Antibody Fv variants against a Campylobacter poison protein

The target is the plasmid addiction system poison protein from Campylobacter: MSYKLEFDSNVTKDFKLIGKNEAKNILAFLENFIQDFNEELEKQLLINERLKALKGEWYGFYRLKYRSFRVIYKKEKEKLVIFVVRVGNRKNVYK

The starting Fv, with its heavy and light chains each numbered sequentially: VH: QVQLVQSGAEVKKPGASVKVSCKASGFTFTYHAIHWVRQAPGQGLEWMGYIIPKFNSIKYNEKFRGKATMTSDTSASTAYMELSSLRSDDTAVYYCARANPMSDGMDYWGQGTTVTVSS VL: DIVMTQSPSTLSASVGDRVTITCKASQDIEMNLAWYQQKPGKAPKLLISDADSLESGVPSRFSGSGSGTEFTLTISSLQPDDFATYFCQQLYSTSHTFGQGTKLEIK

Predicted starting complex, target first:
């Protein structure tokens, strides 16, 4: 029982802003993340603040840290899908 | 360059409607929340609501439910707020502001649209 | 709704002073708080996100602290450009309430 990684179509623009080499590294990180993803890993990442459950208008979304980058995703538990909606670093994300 | 450019000032009579536009450029419009905030003369900031175009997610401050209608046109990267049945106490500056899920806060604001309601 | 209460409502200070503005939330909002600066006739400007994260381009004399229900904005050495009105805002709930504002005036 494993989660699948899916991307919203607009994430392509995010990866273009990031650049080819860093996008490749982020994708490799996310592939490793999804292979090991379970509720215990989620708990540990929340505890160590590498993952944050978002609040307010973003309720139901999560923010995952990877180096200077952030990945915003929605967890679709019934479908076992981690649906990525945004990717960026601190600088690019604020733009 | 991230920008939010709002439509120009409006002078209206009581009972009329006004539609304020907020045109976005320099970012992916559909994944951001566009918030509307008003400021009556000499007063503080009052949150009115938000729209997130991608998820068709809209929330109103209950004070403005029935008064304000928020919409967007994703092909034009533009958010709209219509105020109906205007009264003199609707006189205010109306701001649009961008929020995204990467941090808490509204990082870019429109220049504001002054709506004046007088007889 | 989550009520945000700022203190003081008005603060008089001189250039070079260290000033502190407090914002209290009616319930635990974790670190889901932002600070804004507003000058007359202008839109608000975001200074601090996530309670303590300084926004790009904001001078380092500004800092934010706090979590839960009590938050502070500090200006370590007041400059002429800092005389403005300051607002806090909670982003914990979907009803993003602002504090009533603090007007920082020249003494």
């Amino acid at each position: 029982m494993s989660y699948k990684l899916e991307f919203d179509s607009n994430v392509t623009k995010d990866f273009k802003l990031i650049g080819k080499n860093e996008a490749k590294n982020i994708l490799a990180f996310l592939e490793n993340f999804i292979q090991d993803f379970n509720e215990e890993l989620e708990k540990q990442l929340l505890i160590n603040e590498r993952l944050k459950a978002l609040k307010g208008e973003w309720y139901g979304f999560y923010r995952l840290k990877y180096r200077s980058f952030r990945v915003i995703y929605k967890k679709e538990k019934e479908k076992l899908v981690i649906f990525v909606v945004r990717v960026g670093n601190r600088k690019n994300v604020y733009k | 360059q991230v920008q939010l450019v709002q439509s120009g000032a409006e002078v209206k009579k009581p009972g009329a409607s006004v539609k304020v536009s907020c045109k976005a450029s320099g970012f992916t419009f559909t994944y951001h929340a566009i918030h509307w905030v008003r400021q009556a003369p000499g007063q503080g900031l009052e949150w009115m609501g938000y729209i997130i175009p991608k998820f068709n997610s809209i929330k109103y401050n209950e004070k403005f439910r029935g008064k304000a209608t928020m919409t967007s046109d994703t092909s034009a990267s533009t958010a709209y707020m219509e105020l109906s049945s205007l009264r003199s106490d609707d006189t205010a500056v109306y701001y649009c502001a961008r929020a995204n899920p990467m941090s808490d806060g509204m990082d870019y604001w429109g220049q504001g649209t002054t709506v004046t309601v007088s007889s | 709704d989550i009520v945000m209460t700022q203190s003081p409502s008005t603060l008089s200070a001189s250039v070079g002073d260290r000033v502190t503005i407090t914002c209290k939330a009616s319930q635990d909002i974790e670190m889901n708080l932002a600070w804004y600066q507003q000058k007359p006739g202008k839109a608000p400007k975001l200074l601090i996100s996530d309670a303590d994260s300084l926004e790009s381009g904001v001078p380092s004399r500004f800092s934010g602290s706090g979590s839960g229900t009590e938050f502070t904005l500090t200006i370590s050495s007041l400059q002429p450009d800092d005389f403005a009105t300051y607002f806090c805002q909670q982003l914990y709930s979907t009803s993003h309430t602002f504090g009533q504002g603090t007007k920082l005036e020249i003494k």

All structures and binding effects here are computed predictions, not measurements.

1. Heavy Ile52 rests against target Glu57 and Trp58, while light Tyr92 lies on target Lys55 and shares a backbone hydrogen bond with Gly56. Could you tell me whether heavy I52F/light Y92N improves affinity? No, predicted affinity drops sharply, and the starting design remains the current lead. No reliable binding pose emerges. Phenylalanine may crowd its neighbors or asparagine may offer too little surface, but the two effects cannot be separated.

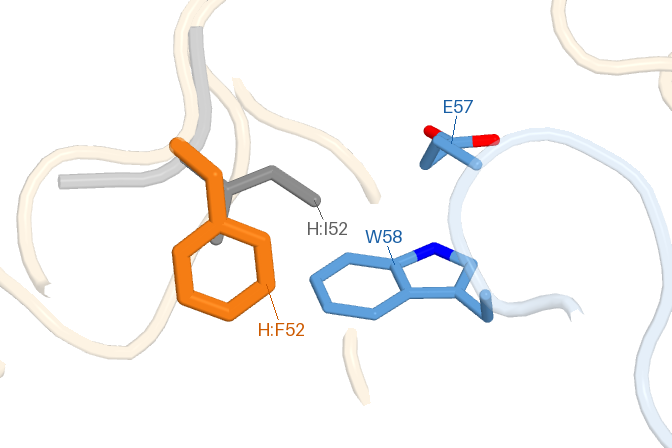
Heavy I52F overlaid on the earlier pose beside target Glu57 and Trp58, with the old side chain gray, the new one orange and target residues blue. These views use one predicted model apiece and draw its polar contacts as dashes; the text follows the consensus of the predictions, so the two can differ.

2. Light T94R replaces a threonine that sits against target Gly56. Is this candidate affinity-enhancing, affinity-reducing or neutral? Strongly affinity-reducing, by prediction. The antibody cannot be placed on the target with confidence, perhaps because a long, charged arginine does not fit so close to the target's backbone.

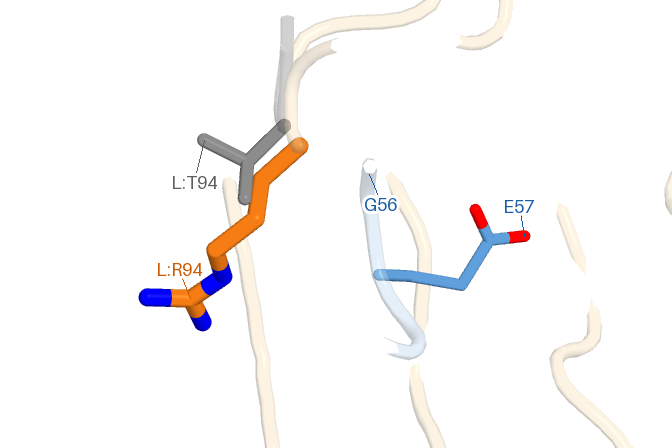
Light T94R overlaid on the earlier pose, with target Gly56 and Glu57.

3. Heavy Tyr31 hydrogen-bonds to target Asp8 and also touches Asn10, Val85 and Arg86, while light Thr94 meets target Gly56. What happens to binding with heavy Y31D/light T94R? Predicted binding decreases, and the pose is uncertain. Light T94R was harmful alone and could account for the loss, so this says little about the aspartate.

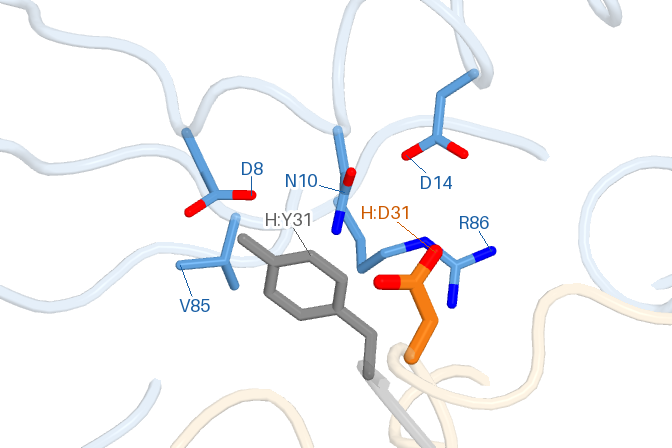
Heavy Y31D with target Asp8, Asn10, Asp14, Val85 and Arg86.

4. Heavy Y31G removes that same tyrosine side chain from target Asp8, Asn10, Val85 and Arg86. Does it improve affinity? No, predicted affinity is about steady, and the mutation is not kept. The glycine backbone hydrogen-bonds to target Arg86, and heavy Thr30 gains a hydrogen bond to target Asn10. These may compensate for the ring, which seems dispensable despite its broad contact.

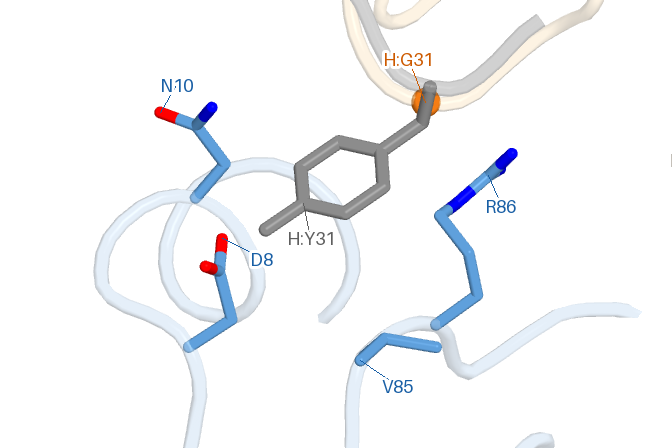
Heavy Y31G with target Asp8, Asn10, Val85 and Arg86.

5. Heavy Ala33 nestles against target Glu57 and Trp58. How would you classify heavy A33F? Strongly affinity-reducing in the prediction, with no dependable pose. A phenyl ring probably needs far more room than this target loop leaves around alanine's methyl group.

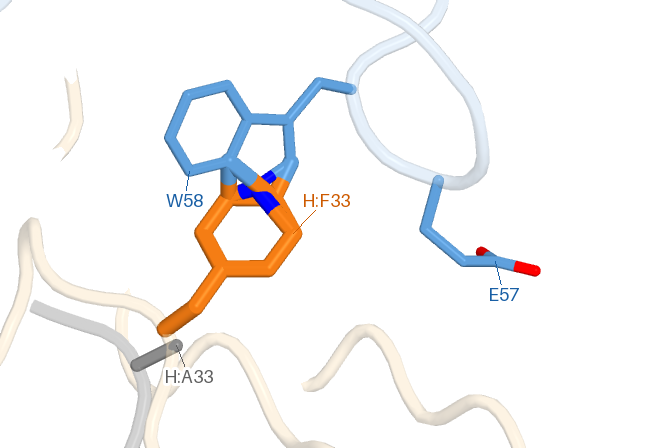
Heavy A33F with target Glu57 and Trp58.

6. Heavy Asn100 only grazes target Trp58 and Val93, as light Glu55 does target Tyr94. If I introduce heavy N100D/light E55P, what happens to binding? Predicted binding increases, and this candidate becomes the current lead. Heavy Asp100 forms a salt bridge with target Arg86, and light Pro55 contacts target Asn92. Heavy Asp104 also pairs with target Arg63, which loses its hydrogen bond to the heavy Met102 backbone, and light Leu91 gains a backbone hydrogen bond with target Gly56. Negative charge plausibly suits this arginine-rich face, though neither mutation is tested alone.

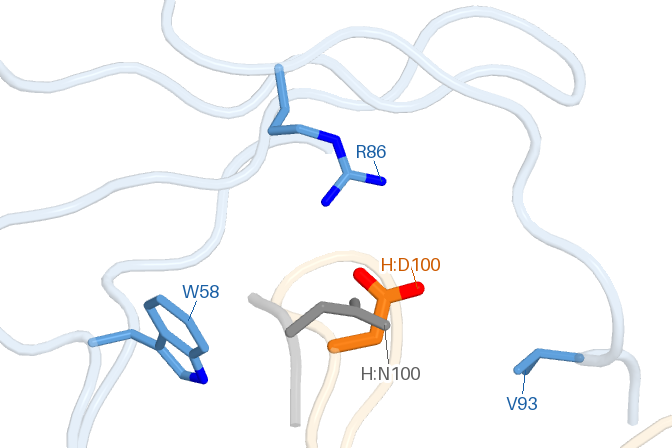
Heavy N100D with target Trp58, Arg86 and Val93.

7. Heavy Lys54 forms a salt bridge with target Asp8. Heavy Pro101 fits against target Trp58 and Ile72, its backbone hydrogen-bonded to Arg63. Would heavy K54Y/P101W improve affinity? No, predicted affinity falls steeply, and no trustworthy pose remains. Tyrosine cannot keep the charge pair, and tryptophan may overfill the space held by proline; either could be responsible.

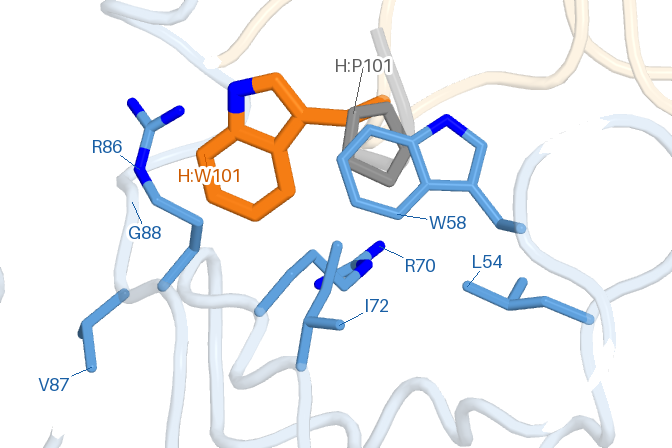
Heavy P101W with target residues including Trp58, Arg70, Ile72 and Arg86.

8. Heavy Met102 lies across target Arg70, Ile72, Arg86, Val87 and Gly88. Is heavy M102D enhancing, reducing or neutral for affinity? Affinity-reducing, as modeled. Aspartate makes salt bridges with target Arg63 and Arg70, but the pose shifts, breaking the links from heavy Lys54 to target Asp8 and from heavy Pro101 to target Arg63. The new charge pairs apparently cannot replace methionine's nonpolar packing.

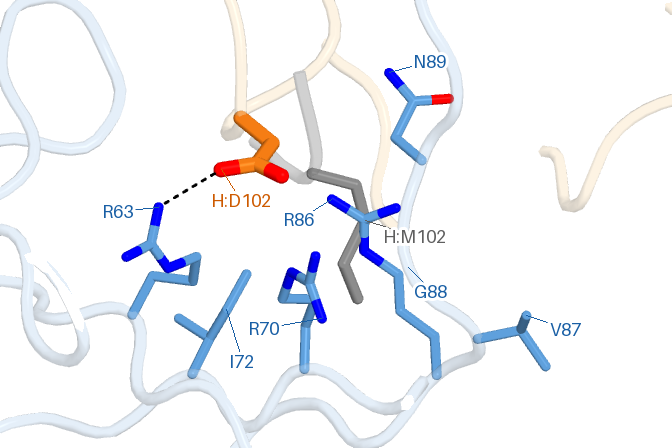
Heavy M102D with target residues including Arg63, Arg70, Ile72 and Arg86.

9. In the current lead, heavy Tyr31 touches target Asn10 and Arg86 and hydrogen-bonds to the Asn10 backbone, while heavy His32 just brushes target Trp58 and Arg86. What does heavy Y31D/H32F do to binding? Predicted binding increases, and both mutations join the current lead. Both new side chains press against target Arg86, and heavy Asp31 and Thr30 hydrogen-bond to target Asn10. Better packing around the arginine may outweigh placing heavy Asp31 near the like charges of target Asp8 and Asp14, but the credit belongs to the pair.

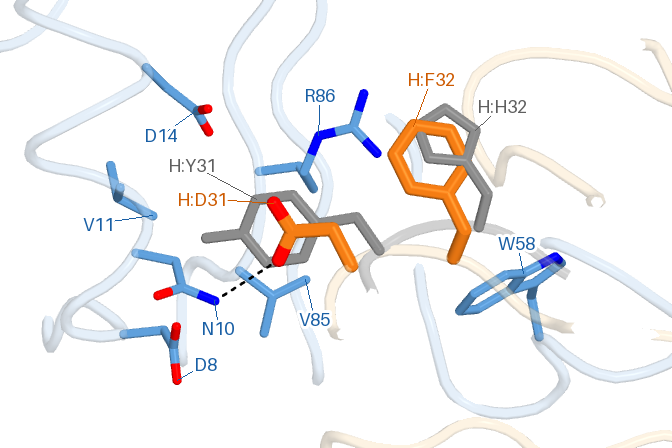
Heavy Y31D/H32F with target residues including Asp8, Asn10, Asp14 and Arg86.

10. Heavy Met102 covers the patch around target Ile72, its backbone again hydrogen-bonded to target Arg63, and light Asn32 touches target Lys55. Can you tell me whether heavy M102F/light N32W improves affinity? No, computed affinity drops. Phenylalanine covers the same patch without the backbone bond, and tryptophan spreads over target Lys52, Leu54 and Lys55. Target Arg86 switches its salt bridge from heavy Asp100 to heavy Asp31. The larger rings may disturb the polar contacts more than their surface repays.

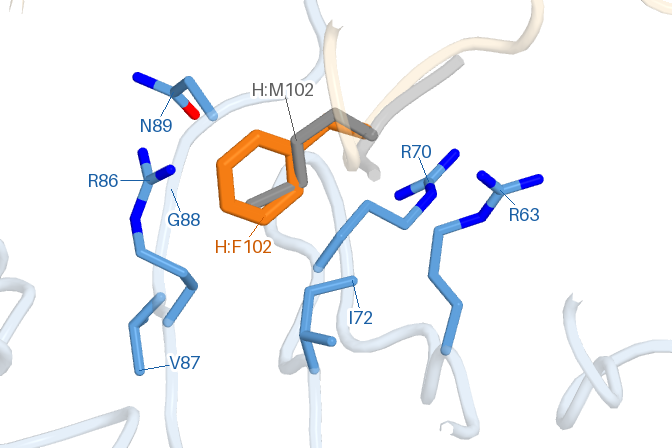
Heavy M102F with target residues including Arg63, Arg70, Ile72 and Arg86.

11. Heavy Thr30 hydrogen-bonds to target Asn10, and light Thr94 rests on target Gly56. How should heavy T30L/light T94N be classified? It is predicted to be affinity-reducing. Light Asn94 still meets target Gly56, but heavy Leu30 hardly reaches target Asn10, which also loses its hydrogen bond to heavy Asp31. Leaving Asn10 without these polar partners is a likely cost, although the light mutation may contribute.

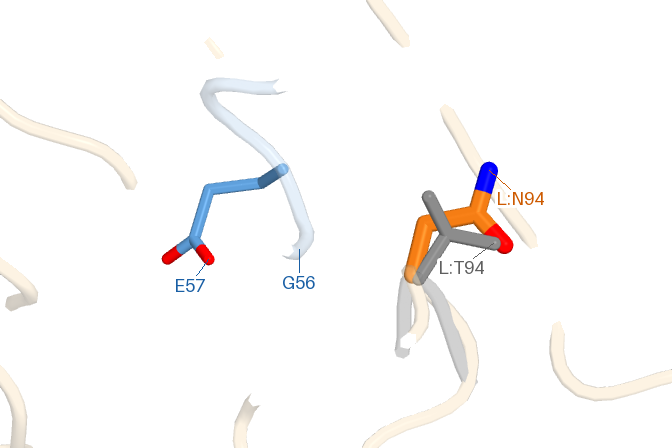
Light T94N with target Gly56 and Glu57.

12. Light Tyr92 lies along target Lys55 and bonds backbone to backbone with target Gly56. If I make light Y92G, what happens to binding? Predicted binding decreases greatly, leaving no convincing pose. Glycine could in principle keep the backbone bond, so the loss probably reflects the missing ring or a floppier loop.

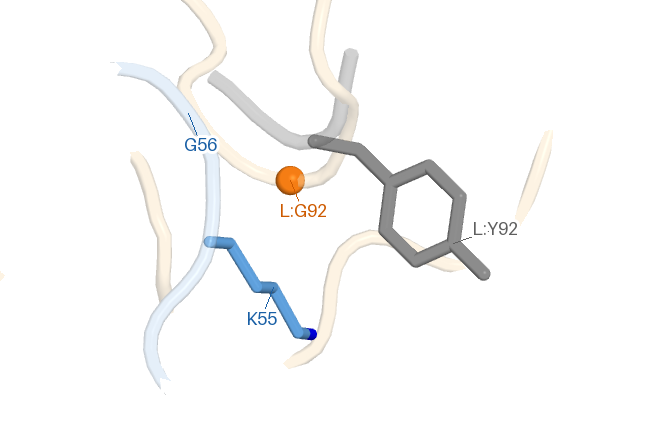
Light Y92G with target Lys55 and Gly56.

13. Heavy Phe32 leans on target Arg86, while heavy Lys54 pairs with target Asp8 and hydrogen-bonds to the Val85 backbone. Does heavy F32I/K54I improve affinity? No, modeled affinity drops. Heavy Ile32 only skims target Trp58 and Arg86, and heavy Ile54 scarcely meets target Asn10. Isoleucine offers neither a flat ring nor a positive charge, and either absence could explain the result.

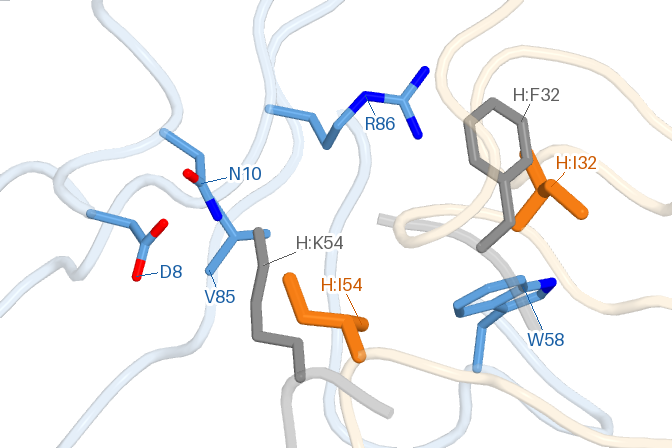
Heavy F32I/K54I with target Asp8, Asn10, Trp58, Val85 and Arg86.

14. Heavy Ala33 contacts target Trp58, and heavy Ala99 lies at the fringe of target Glu57 and Trp58. Is heavy A33T/A99W affinity-enhancing, affinity-reducing or neutral? Strongly affinity-reducing, by prediction. Threonine hydrogen-bonds to both target residues and tryptophan presses on both, while heavy Ile52 loses target Trp58 and heavy Asp31 loses its bond to target Asn10. Crowding is plausible, as with heavy A33F, but the contacts alone do not explain so large a loss.

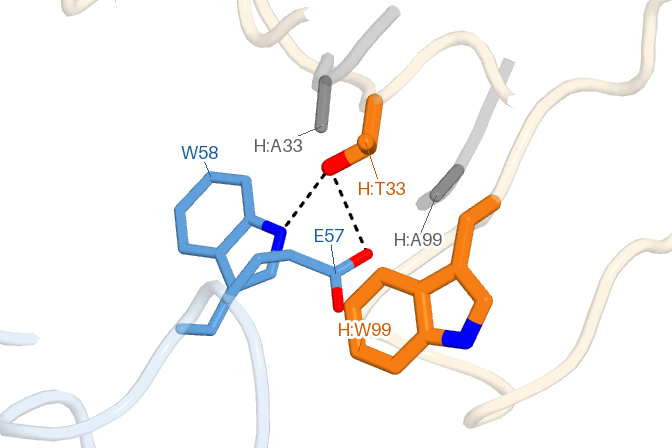
Heavy A33T/A99W with target Glu57 and Trp58.

15. Heavy Tyr50 sits against target Glu57. What happens to binding with heavy Y50R? Predicted binding decreases sharply, and the pose becomes unreliable. Although arginine complements glutamate in charge, the tyrosine ring may shape the pocket in a way that a flexible chain cannot.

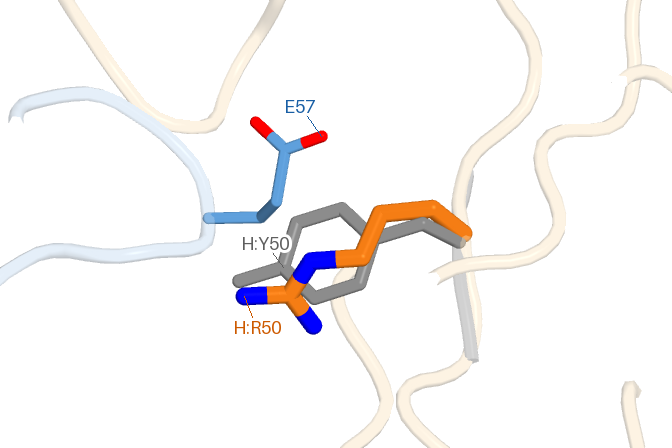
Heavy Y50R overlaid on the earlier pose, with target Glu57.

16. Heavy Lys54 engages target Asp8 and Val85, and heavy Met102 spans the patch around target Ile72. Would heavy K54R/M102F improve affinity? No, predicted affinity drops. Both replacements keep the main contacts, but heavy Asp100 loses its salt bridge with target Arg86 to heavy Asp31, and heavy Thr30 loses its bond to target Asn10. Both candidates containing heavy M102F show that exchange, suggesting that the ring unsettles its neighbors, though it is never tested alone.

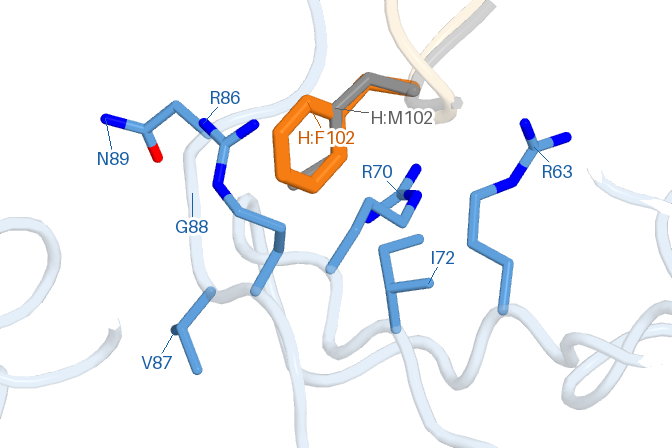
Heavy M102F with target residues including Arg63, Ile72, Arg86 and Gly88.

17. Light Leu91 shares a backbone hydrogen bond with target Gly56. How would you classify light L91S? Affinity-enhancing, as computed, and it becomes the current lead. Serine makes the same bond, so the contacts do not explain the gain. A smaller side chain might let the loop settle more easily.

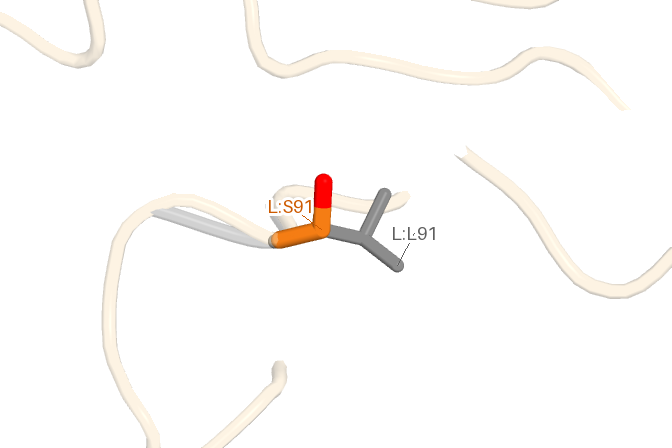
Light L91S, with no target residue near enough to be drawn.

The best candidate overall carries heavy Y31D/H32F/N100D and light E55P/L91S, and is predicted to bind far better than the start: VH: QVQLVQSGAEVKKPGASVKVSCKASGFTFTDFAIHWVRQAPGQGLEWMGYIIPKFNSIKYNEKFRGKATMTSDTSASTAYMELSSLRSDDTAVYYCARADPMSDGMDYWGQGTTVTVSS VL: DIVMTQSPSTLSASVGDRVTITCKASQDIEMNLAWYQQKPGKAPKLLISDADSLPSGVPSRFSGSGSGTEFTLTISSLQPDDFATYFCQQSYSTSHTFGQGTKLEIK

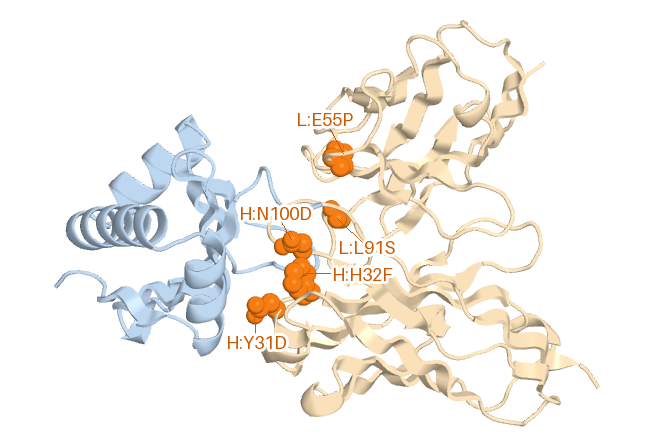
The final complex, with the target pale blue, the antibody pale orange and side chains that differ from the start as orange spheres.

The predictions favor a close fit around the target loop from Lys55 to Trp58. That means a small heavy Ala33, a moderately sized heavy Ile52, aromatic rings at heavy Tyr50 and light Tyr92, and compact light Ser91 and Thr94. Heavy His35 and light His96 hydrogen-bond to target Glu57, and light Asp50 pairs with target Lys52, though none of these three is varied.

On the target's strands, the favored design packs heavy Pro101 and a flexible, nonpolar Met102 against target Ile72, and surrounds target Arg86 with heavy Asp31, Phe32 and Asp100. Nearby, it keeps a positive heavy Lys54 for target Asp8 and a hydrogen-bonding heavy Thr30 for target Asn10. Many of these preferences rest on paired mutations.

The predictions disfavor added bulk beside target Glu57 and Trp58, arginine at heavy 50 or light 94, and loss of the light Tyr92 ring. They also disfavor trading the packing of heavy Met102 for charge, even when new salt bridges form.